# A minibinder against a RidA family protein

The starting design is a 70-residue minibinder that lays a four-stranded sheet against a helix and neighbouring loops of its target, a RidA family protein.

Target sequence: MPVTRFSPDGLQPHTPYEHVAVATGSRHIHVSGQIARLADGSPVAPGDLTGQVAQALRNTGRALAGADASFEDVVRLTFYVTNWSPEKIGPFMAGIESVVEELGLPWPLPPASLIGVDHLFEPDVLVELEATAISE

Starting design: MKVEYYAFYYDDDGDINVESYVVEDDDDSLSLEEVAEKYAKEYVDDNEDIDKFVFYFQVDGAFFRIKIKR

Predicted complex (target, then binder):
Amino acid sequence: MPVTRFSPDGLQPHTPYEHVAVATGSRHIHVSGQIARLADGSPVAPGDLTGQVAQALRNTGRALAGADASFEDVVRLTFYVTNWSPEKIGPFMAGIESVVEELGLPWPLPPASLIGVDHLFEPDVLVELEATAISE
Amino acid sequence: MKVEYYAFYYDDDGDINVESYVVEDDDDSLSLEEVAEKYAKEYVDDNEDIDKFVFYFQVDGAFFRIKIKR
């Protein structure tokens, strides 16, 4: 059963994400926070928010695939970005745009948040992505 | 009305780049999406050496993603 995504009347229209996702299924898939690291632990895109967003999304896709799922099953995305400020919007969005076709990201995105934080677990990490999915 | 947009393009190394713009446009004769398309076309026309474009627009609070391929 696919996830149904929509934005009901009364919420801000024309957003880059849908406001609501409704899913049915017995499999509740929780993906741990993904950061810009390769499988061998080596960092990706140091100092580069765009590159780190792209890699966090790639790692999330890999985690989903390991659970026999894809971004079509995602009901929630949460991005944590260090030292968030409005001038980071462009680089952040560029990271997403760079992998939309590669990963088959739903557009508009599933329900999503961006939360500014002071620090993440490791000093070089600029973004961390949590995802929740539901599938049959 | 306030028009904010981000133009994405790929450089010679294959890396995505973004440019951002904020403009005011008081033309009431166009829909919000048509306003976005106007600025996207102007950007495309001004950048003859680029053949693929993606734009994220926010026009009076409405978001539009526009792809153009030359």

Binder residues Tyr6 and Phe8 on strand 1, with Ile16 and Val18 on strand 2, cover the target helix from Ile89 to Ser98. Binder Val54, Tyr56 and Arg65 gather around target Glu97. On strand 4, binder Phe63 pairs its backbone with target His14, and binder Lys67 forms a salt bridge with target Glu101.

All structures and binding outcomes here are computed predictions, not measurements. Each variant is made from, and compared with, the best design so far, called the parent sequence. Edits always refer to the binder.

## 1. p.Val18Pro

Val18, on strand 2, rests against target Gly90 and Ala94. With proline in its place, the modelled interface deteriorates sharply. Pro18 reaches only Ala94, while binder Tyr6 loses target Met93 and binder Phe63 loses target Trp107. Proline lacks a backbone amide hydrogen and suits strands poorly, so it probably distorts the sheet.

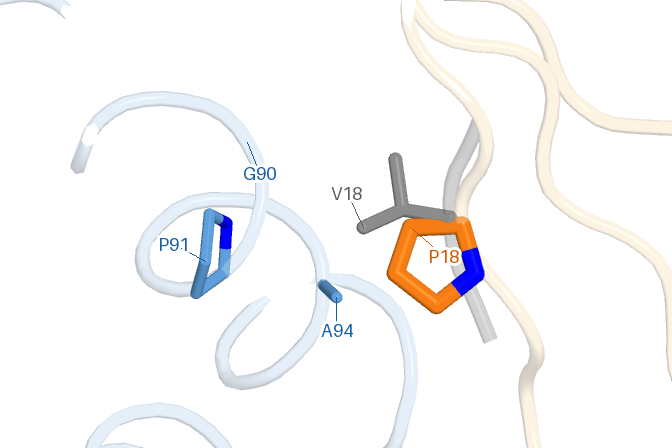
Close-up of p.Val18Pro, with the old side chain gray, the new one orange, and target Gly90, Pro91 and Ala94 blue. These views use one predicted model apiece and draw its polar contacts as dashes; the text counts only contacts that most of the models share.

## 2. p.Val18Trp and p.Phe64Ser

The same valine, over target Gly90 and Ala94, becomes tryptophan, and Phe64, which grazes target His14, becomes serine. Computed binding goes down steeply, and the binder has no reliable placement. Tryptophan may be too bulky against the helix, or serine may weaken strand 4; the effects cannot be separated.

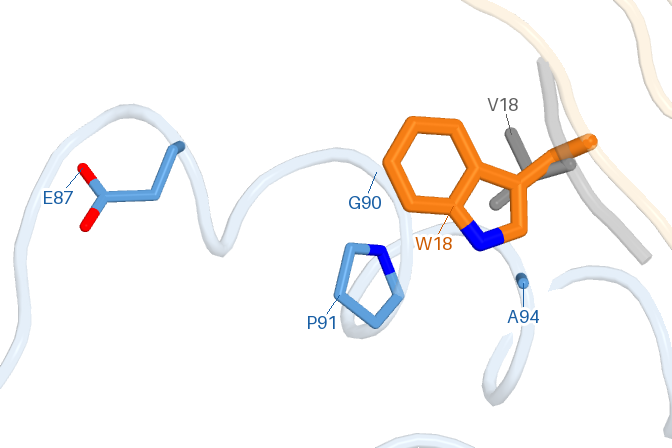
The p.Val18Trp edit beside target Glu87, Gly90, Pro91 and Ala94.

## 3. p.Tyr56Ser

Tyr56, on strand 3, lies against target Met93, Glu97 and Trp107 and hydrogen-bonds to Glu97. Serine here is expected to reduce affinity greatly. No dependable bound arrangement emerges. Although serine keeps a hydroxyl, it is probably too short to reach the glutamate or cover the nonpolar surface beside it.

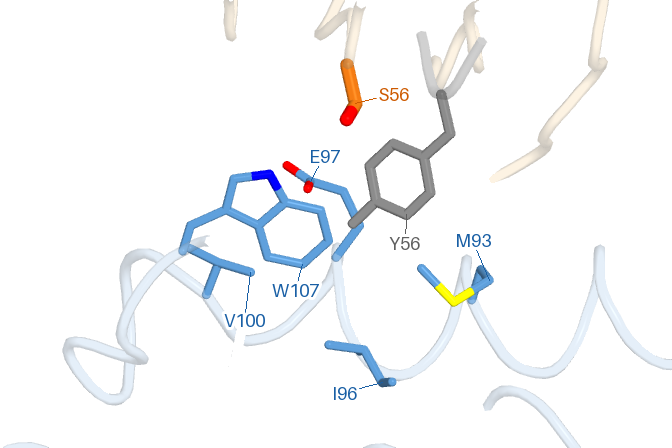
The p.Tyr56Ser edit among target Met93, Ile96, Glu97, Val100 and Trp107.

## 4. p.Ile16Ala

Ile16, on strand 2, spans target Ala94, Glu97 and Ser98. When it is shortened to alanine, the modelled interface deteriorates markedly. Ala16 makes no lasting contact, binder Tyr6 loses target Met93, and binder Val18 loses target Gly90. The larger side chain seems to help seat the sheet along the helix.

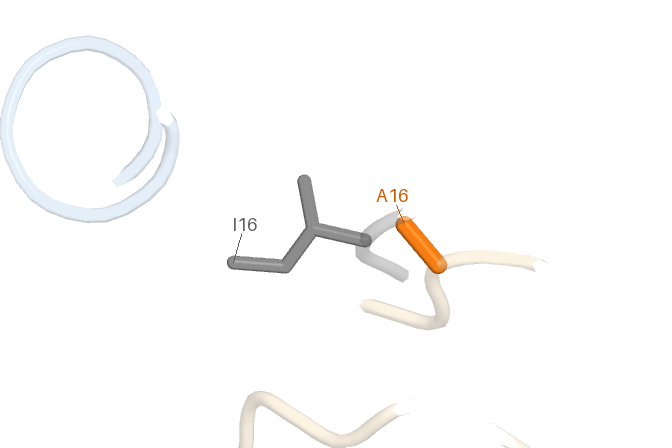
The p.Ile16Ala edit, with the old binder laid onto the new pose and no target residue near enough to draw.

## 5. p.Lys67Tyr

Tyrosine replaces Lys67, the salt-bridge partner of target Glu101. Computed binding drops a long way, leaving the binder's position uncertain. A neutral ring cannot replace the charge pairing, which is a likely cause.

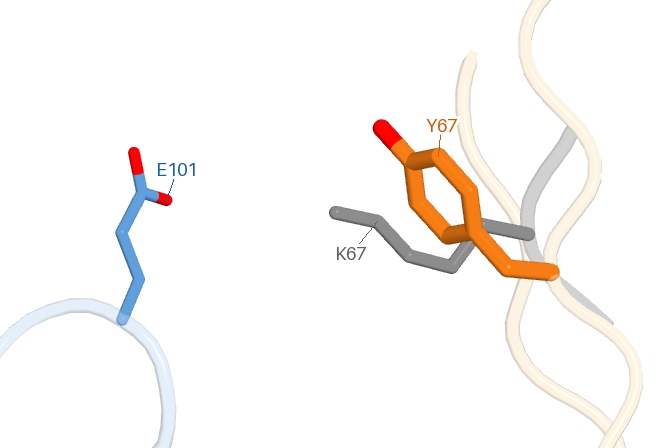
The p.Lys67Tyr edit next to target Glu101.

## 6. p.Arg65Leu

Arg65, on strand 4, forms a salt bridge with target Glu97 and leans on Trp107. The change to leucine is expected to reduce affinity severely, and the complex can no longer be modelled with confidence. Leucine offers nonpolar surface, but it lacks the charge and reach that apparently let arginine serve both neighbours.

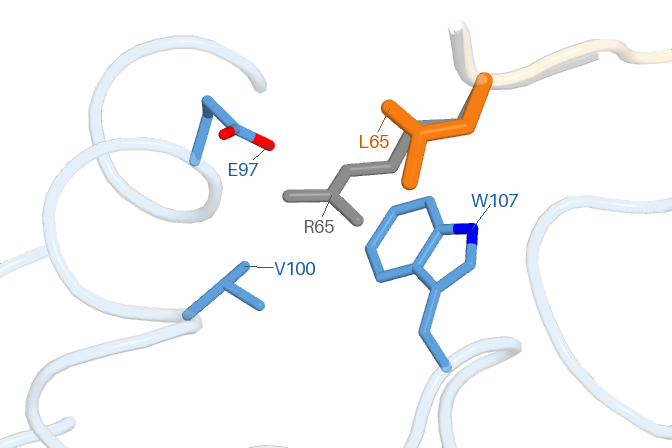
The p.Arg65Leu variant laid onto the earlier design's pose, with target Glu97, Val100 and Trp107.

## 7. p.Lys2His and p.Phe63Trp

Lys2, on strand 1, has no persistent target contact. Phe63 shares a backbone hydrogen bond with target His14 and touches Thr15, Pro16 and Trp107. With both edits the modelled interface improves, and this variant becomes the parent sequence.

His2 likewise holds no contact. Trp63 keeps the backbone bond and the contacts with Thr15 and Pro16, and meets target Met93 instead of Trp107, while binder Tyr6 loses Met93. The larger ring may better fill the space between loop and helix, making it the likelier contributor, though neither edit is tested alone.

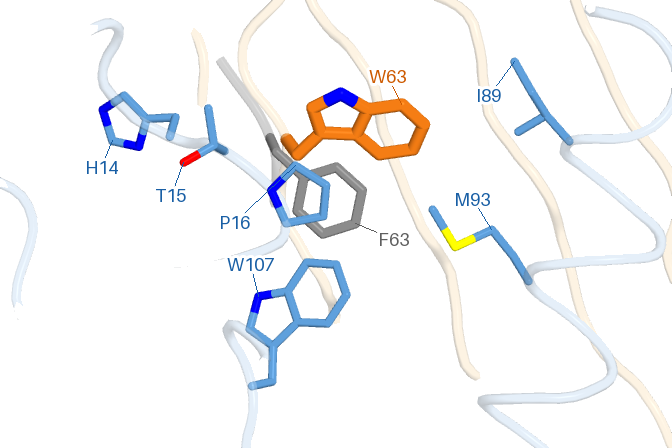
The p.Phe63Trp edit with target His14, Thr15, Pro16, Ile89, Met93 and Trp107.

## 8. p.Phe8Val

Phe8, on strand 1, covers target Met93, Ala94 and Glu97. Computed binding goes up with valine, and the edit joins His2 and Trp63 in the parent sequence. Val8 retains Ala94 and Glu97, binder Trp63 gains target Trp107, and binder Ile16 lets go of Glu97. A smaller, strand-friendly residue may relieve crowding around Met93 and let the tryptophan settle.

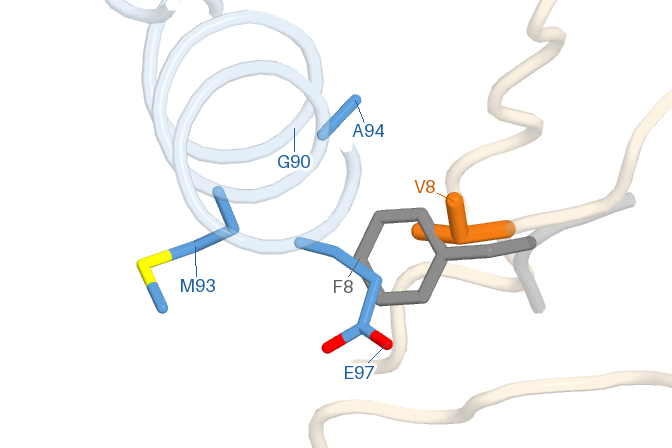
The p.Phe8Val edit facing target Gly90, Met93, Ala94 and Glu97.

## 9. p.Phe64Ala and p.Arg65Leu

In the parent sequence, Phe64 now rests on target His14, while Arg65 still engages target Glu97 and Trp107. Replacing both makes the modelled interface deteriorate drastically, with no trustworthy placement for the binder. The leucine edit was damaging alone in variant 6 and could account for this, so the cost of alanine is unknown.

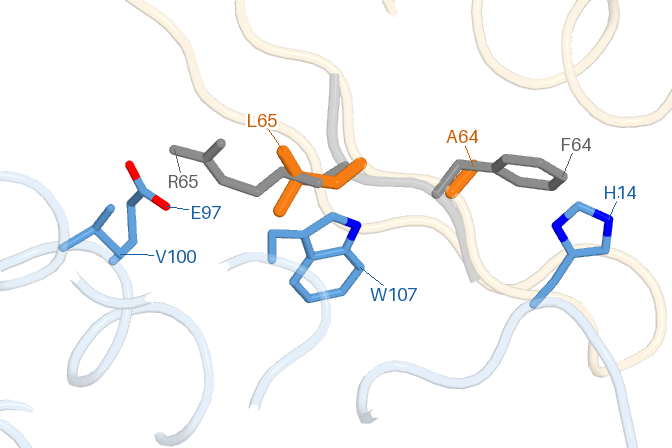
The p.Arg65Leu and p.Phe64Ala variant laid onto the earlier design's pose, with target His14, Glu97, Val100 and Trp107.

## 10. p.Arg65Met

Methionine takes the place of the arginine that pairs with target Glu97 and lies against Trp107. Computed binding falls heavily, and the bound geometry is unresolved. Methionine is long and flexible, yet it fares like leucine, which points to arginine's charged head as the missing feature.

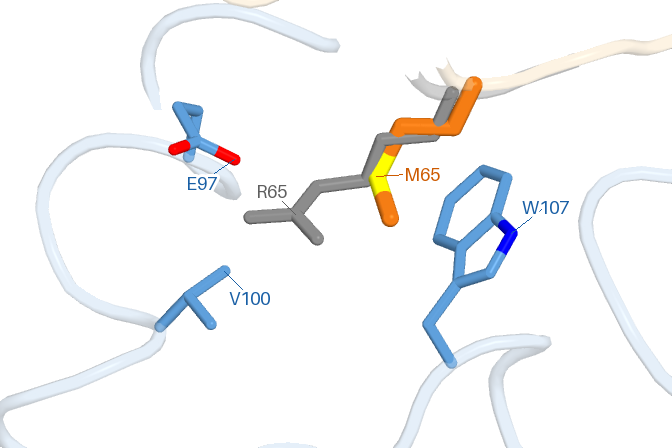
The p.Arg65Met edit near target Glu97, Val100 and Trp107.

## 11. p.Val54Tyr and p.Trp63Leu

Val54, on strand 3, touches target Glu97, and Trp63 links the target's His14 loop with Met93 and Trp107. Together these edits are expected to reduce affinity substantially. The model offers no firm position from which to read new contacts. Tyrosine could crowd Glu97 and leucine could leave a gap, but the blame cannot be divided.

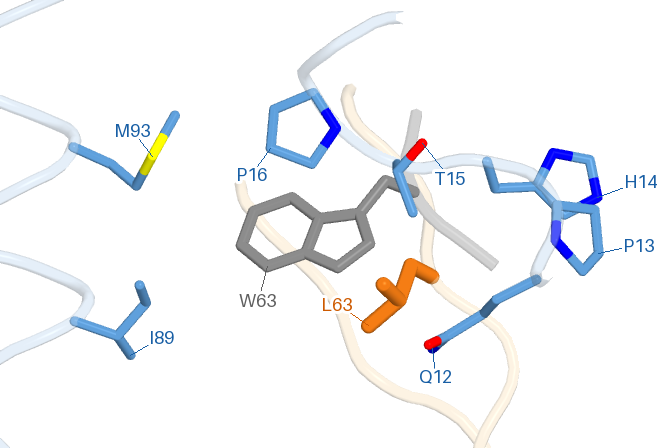
The p.Trp63Leu edit with target Gln12 through Pro16, Ile89 and Met93.

## 12. p.Val8Phe and p.Lys67Arg

Val8, against target Ala94 and Glu97, returns to phenylalanine, and Lys67, paired with target Glu101, becomes arginine. The modelled interface deteriorates greatly. Yet Phe8 regains target Met93, binder Ile16 regains Glu97, and Arg67 keeps the salt bridge, so the contacts alone do not explain the drop. Undoing variant 8 probably accounts for part of it, and arginine may add a cost.

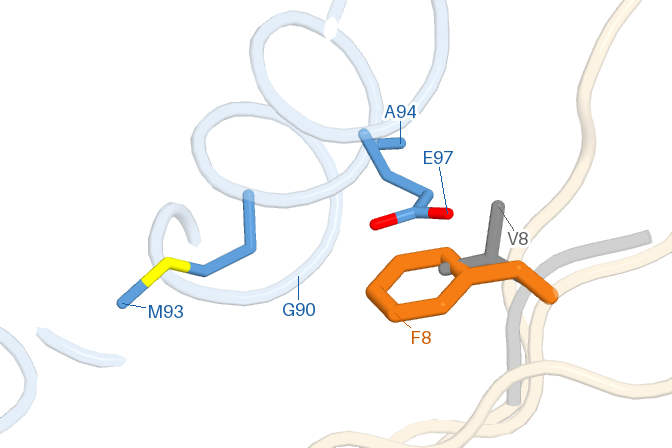
The p.Val8Phe edit facing target Gly90, Met93, Ala94 and Glu97.

## 13. p.Gln58Ile and p.Trp63Phe

Gln58, on strand 3, only brushes target Ile89, whereas Trp63 sits among target Thr15, Pro16, Met93 and Trp107. Computed binding goes down for this pair. Ile58 remains marginal, and Phe63 keeps the loop and Met93 but misses Trp107. The backbone of binder Gly61 gains a hydrogen bond to target Gln12. The smaller ring is a plausible cause, in line with variant 7, but is not isolated.

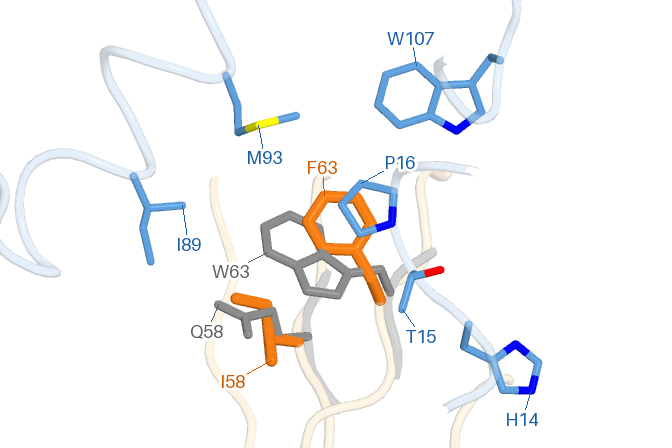
The p.Trp63Phe and p.Gln58Ile edits with target His14, Thr15, Pro16, Ile89, Met93 and Trp107.

## 14. p.Val54Trp

Val54, which abuts target Glu97, becomes tryptophan. The result is a large fall in computed binding. Trp54 touches and hydrogen-bonds to Glu97, and binder Gly61 bonds to target Gln12, but binder Val8 loses Glu97 and binder Trp63 loses target Trp107. The bulky ring appears to disturb packing that matters more than the new bonds.

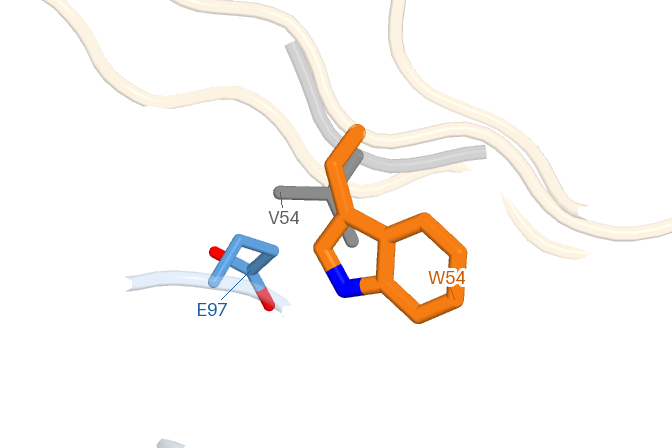
The p.Val54Trp edit beside target Glu97.

## 15. p.Tyr10Trp and p.Ala62Leu

Tyr10, on strand 1, skims target Ser98, and Ala62, on strand 4, contacts target His14. Computed binding is essentially unchanged, so the parent sequence stays. Trp10 just reaches target Glu97, while Leu62 spreads across target Gln12, Pro13 and His14. Binder Lys52 gains a salt bridge with target Glu101, and binder Gly61 bonds to Gln12. These additions may be too peripheral to help, or the edits may offset each other.

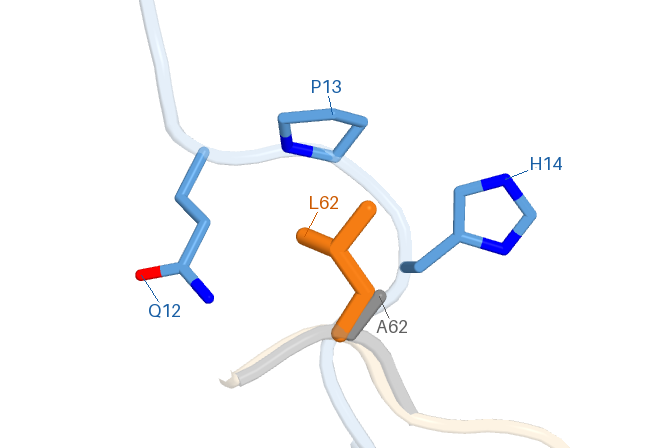
The p.Ala62Leu edit alongside target Gln12, Pro13 and His14.

## 16. p.Lys69Glu

Lys69, near the binder's C-terminus, has no stable contact with the target. Reversing its charge leaves the modelled interface about as good as before, and the edit is not kept. Glu69 also finds no partner, so it probably lies too far from the target's glutamates to matter.

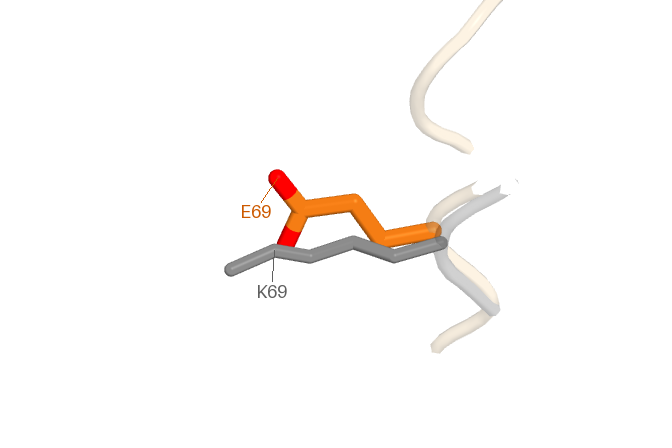
The p.Lys69Glu edit, with no target residue near enough to draw.

## 17. p.Val54Ile and p.Trp63Phe

Val54 borders target Glu97, and Trp63 contacts the target's His14 loop, Met93 and Trp107. This combination is expected to reduce affinity strongly. Ile54 still meets Glu97, but binder Val8 loses it, and Phe63 keeps the loop and Trp107 while missing Met93. Binder Gly61 again bonds to target Gln12. The drop exceeds that of variant 13, hinting that even modest extra bulk at position 54 is costly, though isoleucine is not tested alone.

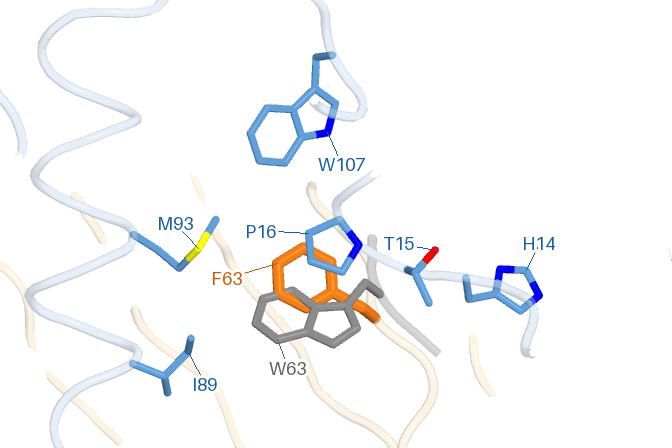
The p.Trp63Phe edit amid target His14, Thr15, Pro16, Ile89, Met93 and Trp107.

## 18. p.Val18Gln

Glutamine replaces the valine lying over target Gly90 and Ala94. Computed binding holds roughly level, and the parent sequence is retained. Gln18 touches the same residues, perhaps through its methylene groups. The position seems to accept a flexible polar side chain that leaves the strand intact.

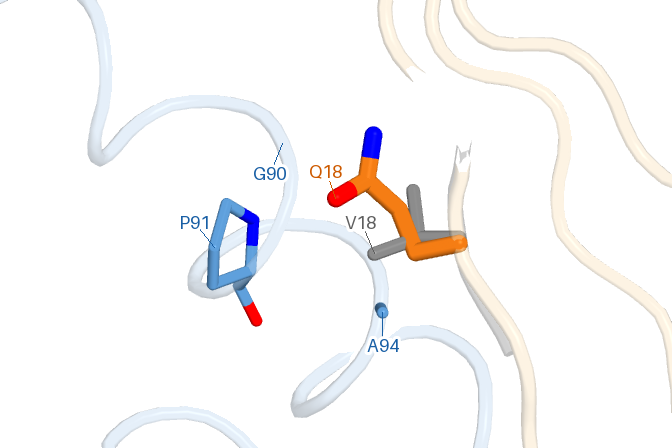
The p.Val18Gln edit over target Gly90, Pro91 and Ala94.

## 19. p.Ser20Gln and p.Ala62Leu

Ser20, on strand 2, makes glancing contact with target Gly90, and Ala62 sits against target His14. The modelled interface deteriorates, and neither edit is carried forward. Gln20 lightly touches target Glu87, Leu62 covers target Pro13 and His14, and binder Gly61 bonds to target Gln12. Since Leu62 was tolerated in variant 15, suspicion falls on glutamine, but the contacts give no clear reason.

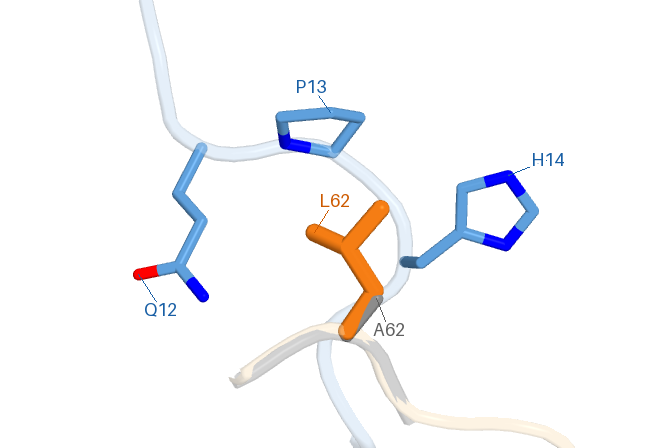
The p.Ala62Leu edit near target Gln12, Pro13 and His14.

## The resulting design and what the target wants

The best design is variant 8, which carries p.Lys2His, p.Phe8Val and p.Phe63Trp. Its computed binding is far better than that of the starting design, and its interface is predicted with confidence.

Final sequence: MHVEYYAVYYDDDGDINVESYVVEDDDDSLSLEEVAEKYAKEYVDDNEDIDKFVFYFQVDGAWFRIKIKR

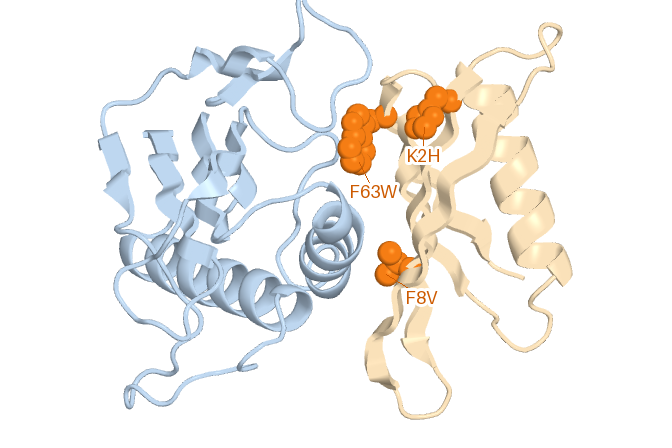
The whole final complex, with the target pale blue, the binder pale orange and the side chains that differ from the start as orange spheres.

The predictions favor a sheet that answers the target's glutamates while covering the nonpolar surface beside them. On the binder, that means arginine at 65 for target Glu97 and Trp107, lysine at 67 for target Glu101, and tyrosine at 56 to bond with Glu97 and cover target Met93 and Trp107. At binder position 63 they favor tryptophan, bridging the target's His14 loop and helix, although every comparison there includes a second edit.

Along the helix, the predictions favor compact aliphatic side chains: valine at binder positions 8 and 54, and isoleucine at 16. Position 18 accepts valine or glutamine, and position 69 accepts either charge.

They disfavor proline at 18, shrinking 16 or 56, removing the positive charge at 65 or 67, and large rings at 8 or 54. Extra contacts at the rim, such as the bond to target Gln12, bring no evident predicted gain and do not make up for disturbed packing around target Met93, Glu97 and Trp107.